# Designing a nanobody against an archaeal DUF1922 domain-containing protein

Target sequence: MYVVVSCQRCNNLLLGDTRHRTRACPHCGLRMVLRGRRVLAKTESSQDAVAMIQELKKRDAEES

Starting nanobody sequence: QVQLQESGGGLVQAGGSLRLSCAASGYTISDGNNGWYRQAPGKEREFVAAIDDGGTPDYADSVKGRFTISRDNAKNTVYLQMNSLKPEDTAVYYCAARDLLSNGRAYWGQGTQVTVSS

Structure prediction before any mutation:
Amino acid sequence: MYVVVSCQRCNNLLLGDTRHRTRACPHCGLRMVLRGRRVLAKTESSQDAVAMIQELKKRDAEES
Amino acid sequence: QVQLQESGGGLVQAGGSLRLSCAASGYTISDGNNGWYRQAPGKEREFVAAIDDGGTPDYADSVKGRFTISRDNAKNTVYLQMNSLKPEDTAVYYCAARDLLSNGRAYWGQGTQVTVSS
């Protein structure tokens, strides 16, 4: 399952794969445990996961 | 509409202290993650400190032991106590939030200047 979470340090959005216990933030490198983290969006489809995070990132960039 | 407003910046001598405040409106700070970030001229913005929705703090190695993040949920305000300031701490300091309860959006303040003279 693919999940969108936020990095607790740099506040950027990232995709995690719940088949893995941890994920390093691609922006700042902080390694985070995925279990128990607030999930902002989720999907089983890797194709949908890319569209999902792109939409959320667009919203971040457009909000003041 | 969400607004984050920083205050408390200024000019201080090395070894001195400042306390930054980030007053939030339109967003409840206990519903998300809140943090402080800084950017010096010609450098990328860097993480300073964060406090999660449960109140657990985290710090960059460069400020650990000198800076303390806190929040007052009744005043809807996040603080950064900065002690033992160094010239390397000179930057514009921004507060930021991620609303984890409703829409997952991020919010940023406009920044406050901190200048540490040697």

All structures and binding effects here come from computed models of the complex, not from measurements.

## Trial 1

Problem: How does A50D alter the interaction between binder and target?

Solution: The predicted interaction is greatly diminished. Binder Ala50, in CDR2, only grazes target Gln8, and with aspartate there the nanobody cannot be placed reliably. The site may lack room or water for a charged group. The starting design remains the parent sequence, which is replaced only when a trial improves on it.

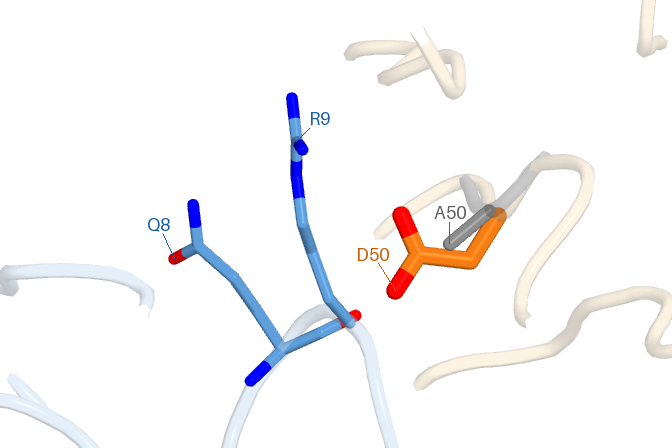
A50D overlaid on the parent's pose, with the old side chain gray, the new one orange, and target Gln8 and Arg9 blue. Throughout, dashed lines are the polar contacts of just the one model drawn; the text goes by what most predictions agree on, which may be fewer bonds.

## Trial 2

Problem: After D58Y, R98S and R105Y, does the binder attach better than before?

Solution: No, it is predicted to attach far less well. In the parent, binder Asp58, Arg98 and Arg105 form salt bridges with target Arg9, Asp60 and Glu63, respectively. Arg98 also lies against target Ser6 and Leu13 and hydrogen-bonds to Asn11. Removing these charges leaves no dependable binding geometry, though no single change can be blamed.

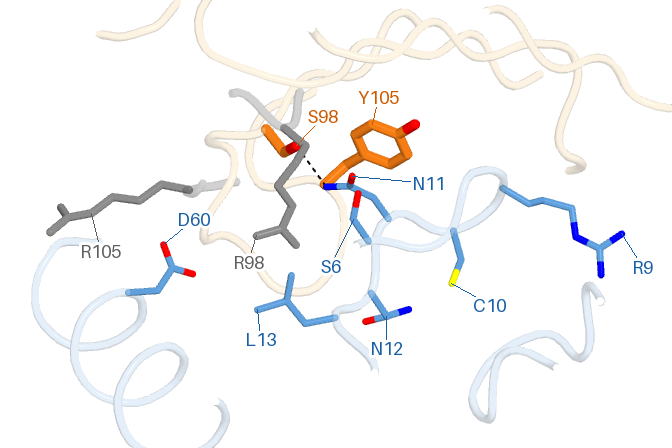
R98S and R105Y, with target residues including Ser6, Asn11, Leu13 and Asp60.

## Trial 3

Problem: Does the A106Y variant still hold onto the target as well as before?

Solution: Yes, about as well, by prediction. Binder Ala106, in CDR3, brushes target Asn11 and Asp60, while tyrosine finds no lasting partner. Contacts gained and lost elsewhere may cancel: binder Tyr37, for example, gains a hydrogen bond to target Asn11 as binder Arg98 loses one. The change is not kept.

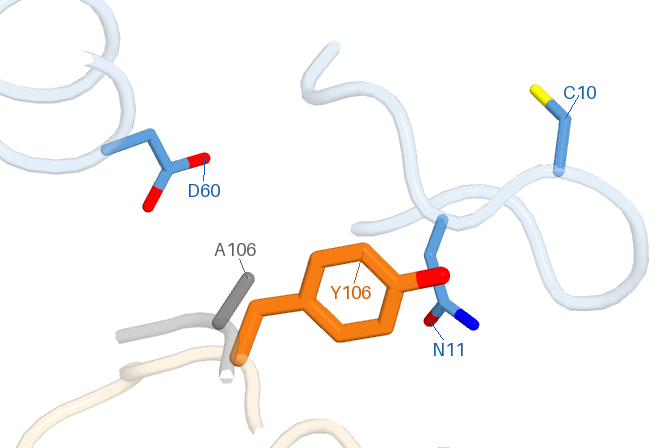
A106Y beside target Cys10, Asn11 and Asp60.

## Trial 4

Problem: What happens to binding with A50S, D53H and R98E?

Solution: Predicted binding drops sharply, and no credible complex emerges. Binder Asp53 gives up the charge that pairs with target Arg38, and position 50 turns polar near target Gln8. Glutamate at 98 would face target Asp60, replacing attraction with repulsion. That is a plausible cause, but the other changes may contribute.

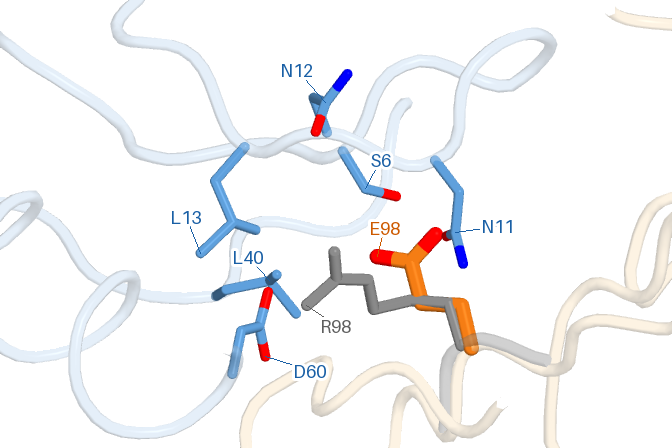
R98E overlaid on the parent's pose, near target Ser6, Asn11, Leu13 and Asp60.

## Trial 5

Problem: Are A97V and G104Q likely to strengthen binding?

Solution: No, they are predicted to weaken it. Binder Ala97 sits at the edge of target Asn11, and binder Gly104 just reaches target Leu40. The variant has no trustworthy placement, so its contacts offer no explanation. Larger side chains might disturb the shape of CDR3.

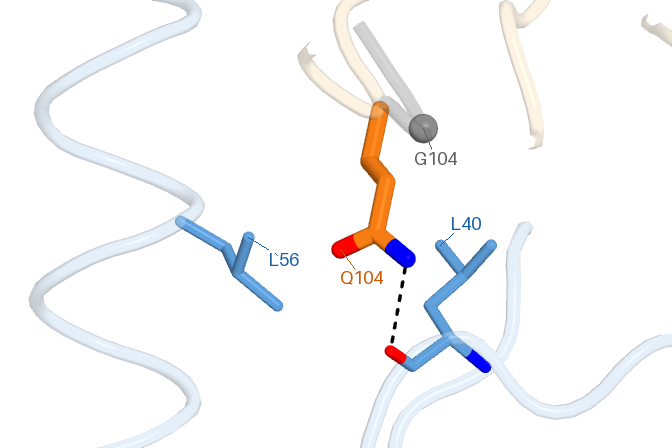
G104Q with target Leu40 and Leu56.

## Trial 6

Problem: Do L101V and N103T compromise recognition of the target?

Solution: No, predicted recognition improves, and both changes enter the parent sequence. Binder residue 101 skims target Arg38 as either leucine or valine. The backbone of binder Asn103 hydrogen-bonds to target Arg59, whereas Thr103 has no stable contact. The contacts do not explain the gain; perhaps the beta-branched side chains restrict CDR3 to a useful shape.

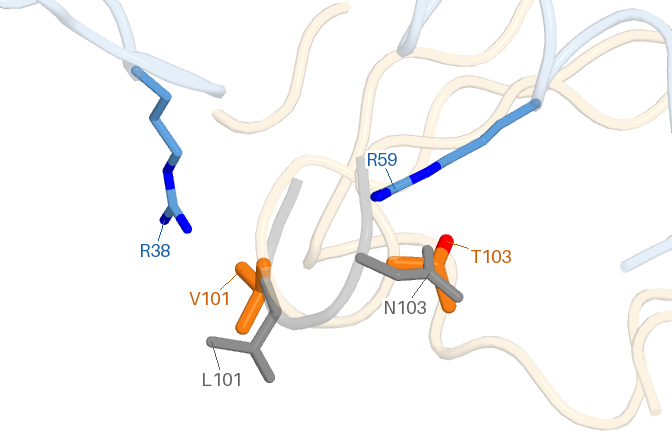
L101V and N103T with target Arg38 and Arg59.

## Trial 7

Problem: How do R98P and L100F alter the interaction?

Solution: The modelled interaction is much diminished. In the parent, binder Arg98 hydrogen-bonds to target Ser6 and the Asn11 backbone, rests on Leu13 and pairs with Asp60. Binder Leu100 leans on target Arg38. The variant cannot be positioned with confidence. Proline lacks arginine's reach, charge and hydrogen-bond donors, and phenylalanine may add crowding.

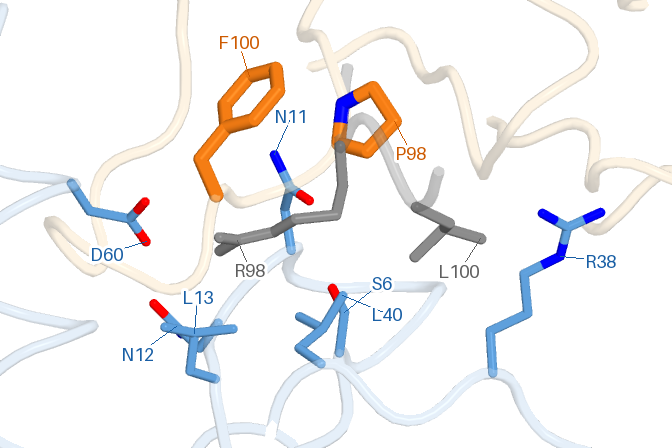
R98P and L100F overlaid on the parent's pose, near target Ser6, Asn11, Arg38 and Asp60.

## Trial 8

Problem: Can you say whether the binder attaches better after D58F?

Solution: It is expected to attach about as before. Binder Asp58 forms a salt bridge with target Arg9, while Phe58 instead lies against target Gln8 and Leu30. Binder Asp52 gains a hydrogen bond to Gln8, and the backbone of binder Tyr59 loses its bond to Arg9. The new contacts appear to offset the lost ones. The parent keeps aspartate.

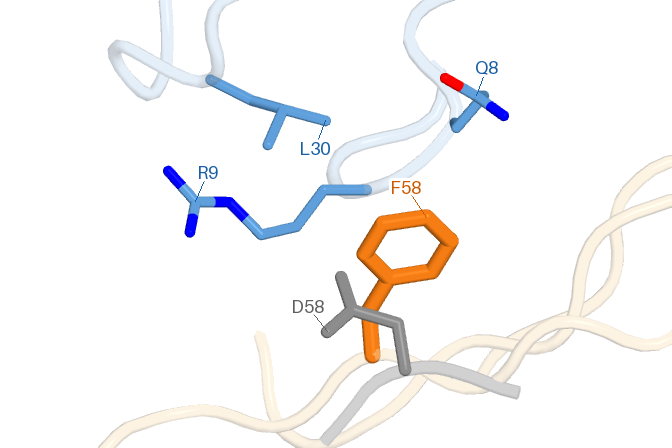
D58F with target Gln8, Arg9 and Leu30.

## Trial 9

Problem: With N33T and R98N, does the binder still hold on as well?

Solution: No, its predicted hold is far weaker, with no reliable bound arrangement. Binder Asn33, in CDR1, has only a glancing contact with target Gln8, so the heavily engaged binder Arg98 seems the costlier loss. Asparagine can donate hydrogen bonds, but it is neutral and probably too short to link target Ser6 and Asp60.

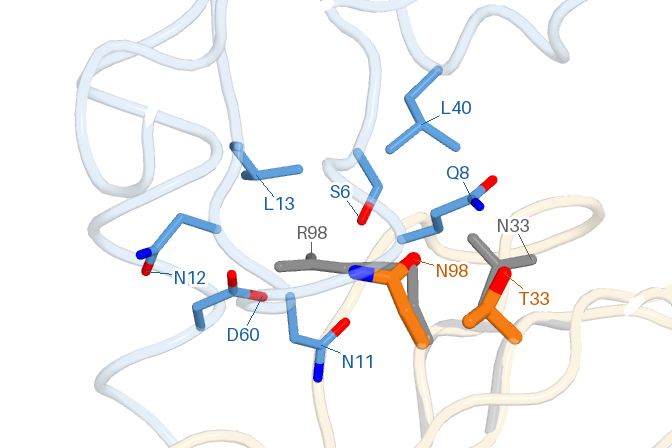
R98N and N33T overlaid on the parent's pose, near target Ser6, Gln8, Asn11 and Asp60.

## Trial 10

Problem: What happens to binding in the R105L variant?

Solution: Predicted binding stays put. Binder Arg105 hydrogen-bonds to target Ser64 and the backbones of Arg59 and Glu62, and rests against Glu63. Leucine simply lies along target Arg59. Those polar contacts near the target's chain end may be worth little, since water competes for exposed groups. The parent retains arginine.

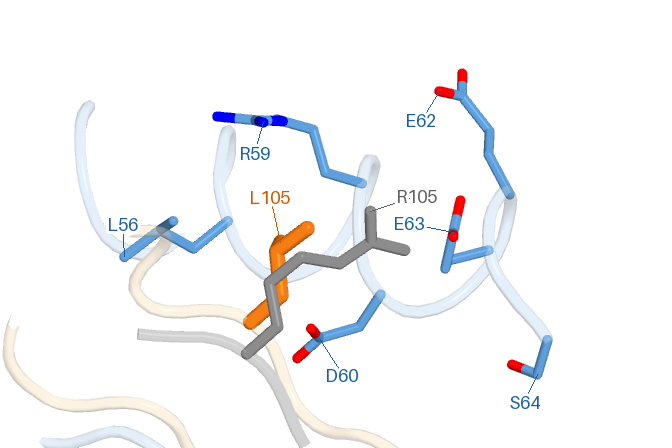
R105L with target residues including Arg59, Glu62, Glu63 and Ser64.

## Trial 11

Problem: Is Y59H likely to strengthen binding?

Solution: No, it is predicted to be neutral. Binder Tyr59 hydrogen-bonds to target Arg9 through its backbone, and histidine does the same. A main-chain contact can survive a side-chain swap, which probably explains the tolerance. The change is not carried forward.

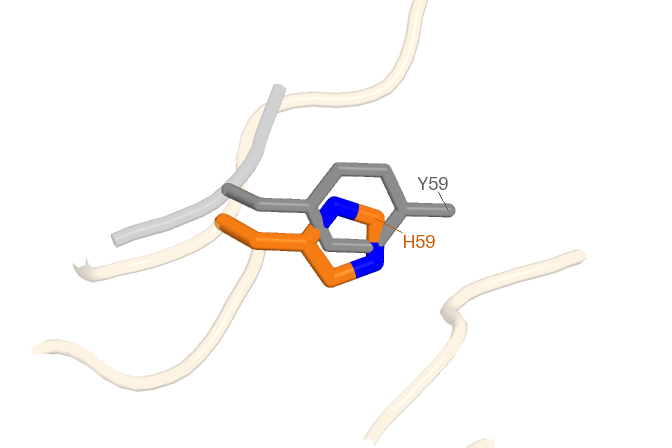
Y59H, with no target residue near enough to draw.

## Trial 12

Problem: Does R98G compromise recognition of the target?

Solution: Yes, predicted recognition is severely compromised. Glycine removes the binder side chain that engages target Ser6, Asn11, Leu13 and Asp60, and no convincing complex remains. This trial isolates Arg98. Its value probably comes from combining a long stem for packing with a positive, hydrogen-bonding tip.

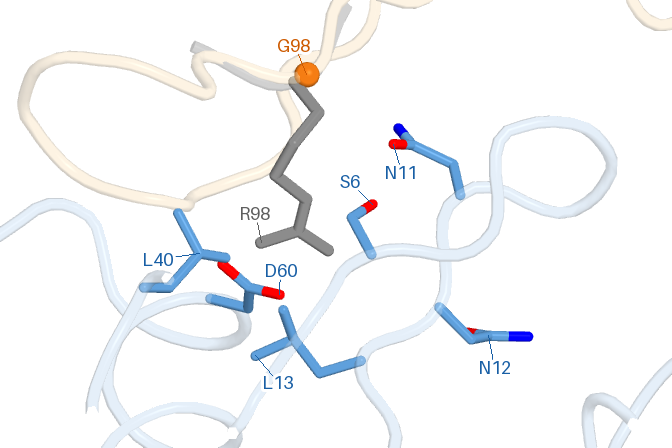
R98G overlaid on the parent's pose, near target Ser6, Asn11, Leu13 and Asp60.

## Trial 13

Problem: How do D58E, A96N and G104Y alter the interaction?

Solution: The computed interaction is diminished. Binder Glu58 preserves the salt bridge to target Arg9, and binder Asn96 hydrogen-bonds to target Asn11, which alanine hardly reaches. Binder Tyr104 covers target Leu40, Met52 and Leu56, far more than glycine does. However, binder Arg98 loses its hold on target Ser6, and binder Tyr59 its backbone bond to Arg9. These losses may outweigh the additions.

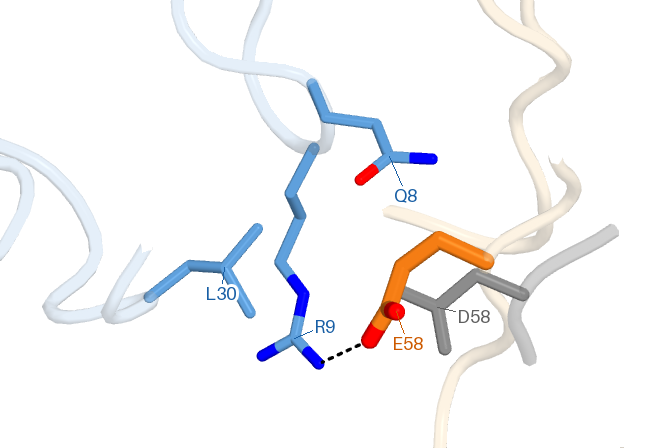
D58E with target Gln8, Arg9 and Leu30.

## Trial 14

Problem: After I29V, D58F and A106L, does the binder attach better?

Solution: Yes, it is predicted to attach better, and all three changes join the parent sequence. Binder Phe58 trades the salt bridge for packing against target Gln8, Arg9 and Leu30. Binder Leu106 rests on target Asn11 and Asp60, replacing alanine's backbone hydrogen bond to Asp60. Binder residue 29 has no persistent contact either way.

Elsewhere, binder Asn33 gains hydrogen bonds to target Asn11, binder Tyr37 shifts its bond from the target backbone at Arg9 to Cys10, and binder Tyr59 lets go of Arg9. Since D58F alone is neutral, the gain seems to need at least one of the other changes.

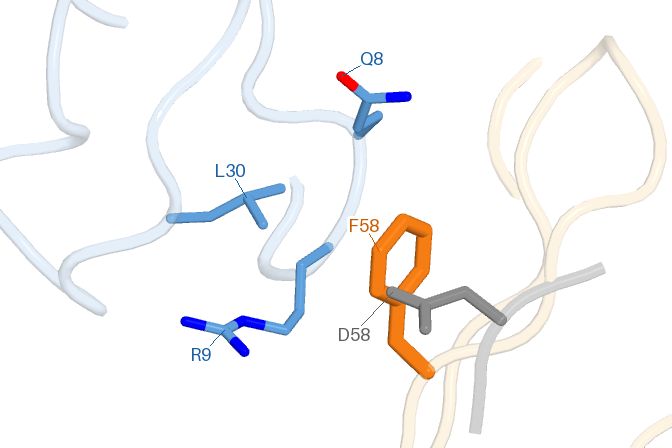
D58F beside target Gln8, Arg9 and Leu30.

## Trial 15

Problem: Does the L106G variant still hold onto the target as well?

Solution: No, it is predicted to hold on less well. Binder Gly106 recovers the backbone hydrogen bond to target Asp60 but loses leucine's packing on Asn11 and Asp60. Binder Asn33 also loses its bonds to Asn11. Leucine appears useful here, through its packing or by keeping the loop less flexible than glycine does.

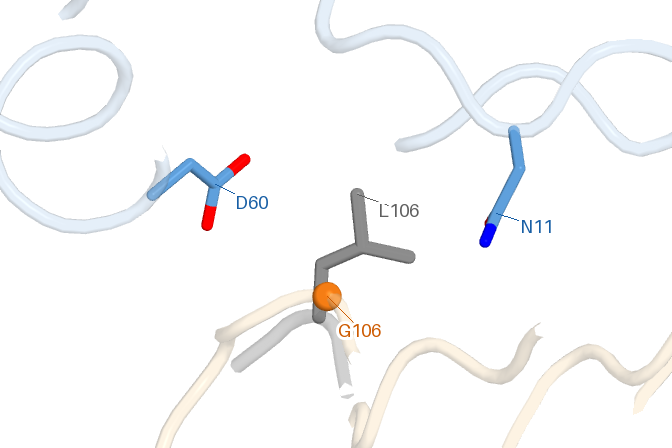
L106G with target Asn11 and Asp60.

## Trial 16

Problem: What happens to binding with R98Q and L100V?

Solution: It is expected to fall steeply, and the binder's placement becomes uncertain. Glutamine is fairly long and polar but cannot reproduce binder Arg98's salt bridge with target Asp60. Valine shortens the binder side chain lying against target Arg38. Given R98G, losing arginine could be enough, though L100V may add to the cost.

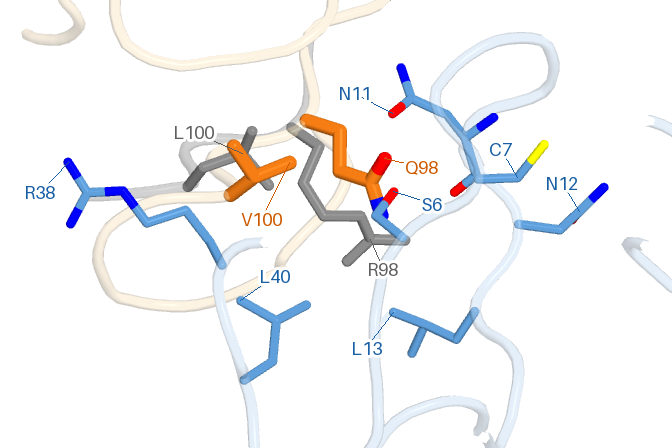
R98Q and L100V overlaid on the parent's pose, near target Ser6, Asn11, Leu13 and Arg38.

## Trial 17

Problem: Are V29M, L100V and L106F likely to strengthen binding?

Solution: No, they are predicted to weaken it greatly. Binder residue 29 still has no regular target partner, and binder Val100 still meets target Arg38. Binder Phe106 keeps leucine's contact with target Asn11 but loses Asp60. Such modest differences do not explain so large a drop, and its source remains open.

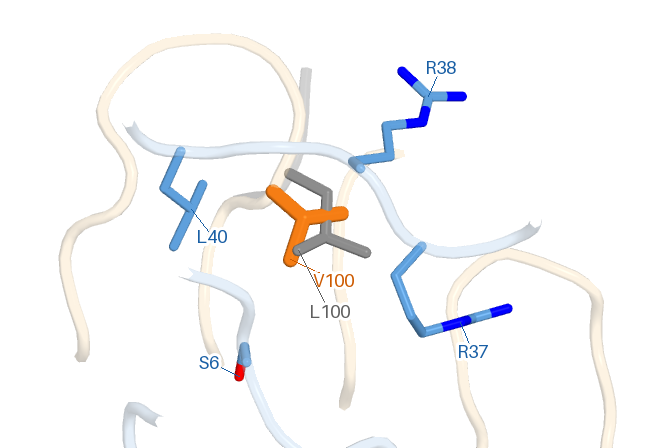
L100V with target Ser6, Arg37, Arg38 and Leu40.

## Trial 18

Problem: Does P57I compromise recognition of the target?

Solution: No, modelled recognition improves, and the change is kept. Neither proline nor isoleucine at binder position 57 consistently touches the target. However, binder Asp52 gains a salt bridge with target Arg37. Binder Tyr37 settles against target Cys10 and returns its hydrogen bond to the Arg9 backbone, while binder Asn33 loses a bond to target Asn11. Removing proline's constraint may let CDR2 sit more favorably.

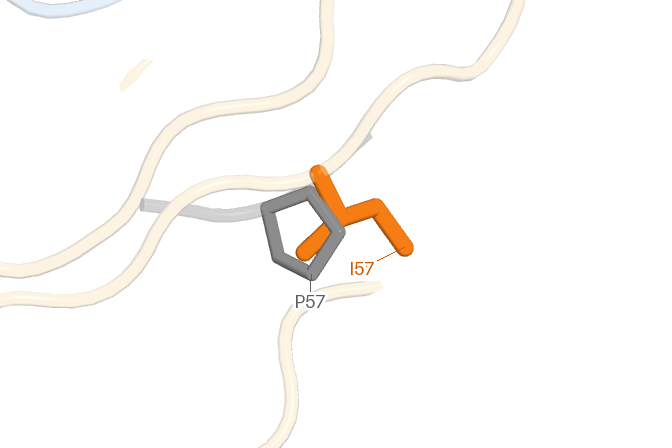
P57I, with no target residue near enough to draw.

## The final design

The best design carries I29V, P57I, D58F, L101V, N103T and A106L. It is predicted to bind far better than the start, with moderate confidence in its modelled interface.

Final sequence: QVQLQESGGGLVQAGGSLRLSCAASGYTVSDGNNGWYRQAPGKEREFVAAIDDGGTIFYADSVKGRFTISRDNAKNTVYLQMNSLKPEDTAVYYCAARDLVSTGRLYWGQGTQVTVSS

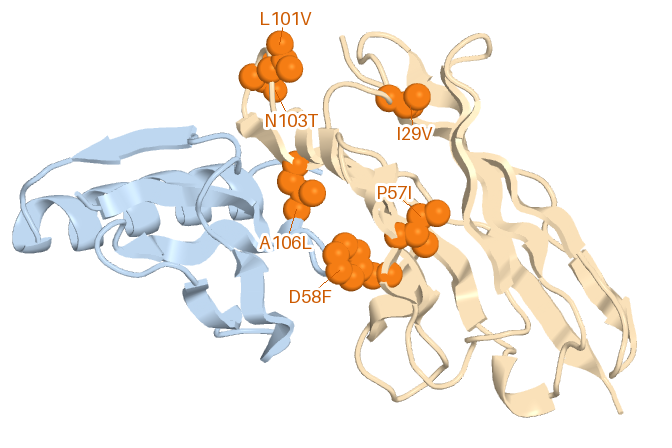
The final complex, with the target pale blue, the binder pale orange and side chains that differ from the start as orange spheres.

## What this target wants from a binder

Above all, the predictions favor arginine at binder position 98, reaching target Ser6, Asn11, Leu13 and Asp60. Every variant lacking it fares far worse.

Around target Gln8 to Cys10, the favored design places the aromatic rings of binder Tyr37, Phe47 and Phe58 and the small Ala50, although aspartate at 58 does about as well in a direct comparison. Binder Asp52 supplies a negative charge for target Arg37, and binder Leu100 lies against target Arg38. Target Asn11 is met by binder Leu106 and the backbone of binder Asn33. Binder positions 59 and 105 tolerate the replacements tried, while isoleucine at 57 and the Val101 and Thr103 pair seem to help indirectly.

The predictions argue against replacing binder Arg98, putting aspartate at 50 or trimming 106 to glycine. They also suggest caution about replacing Leu100 or enlarging Gly104, though those changes appear only in combinations.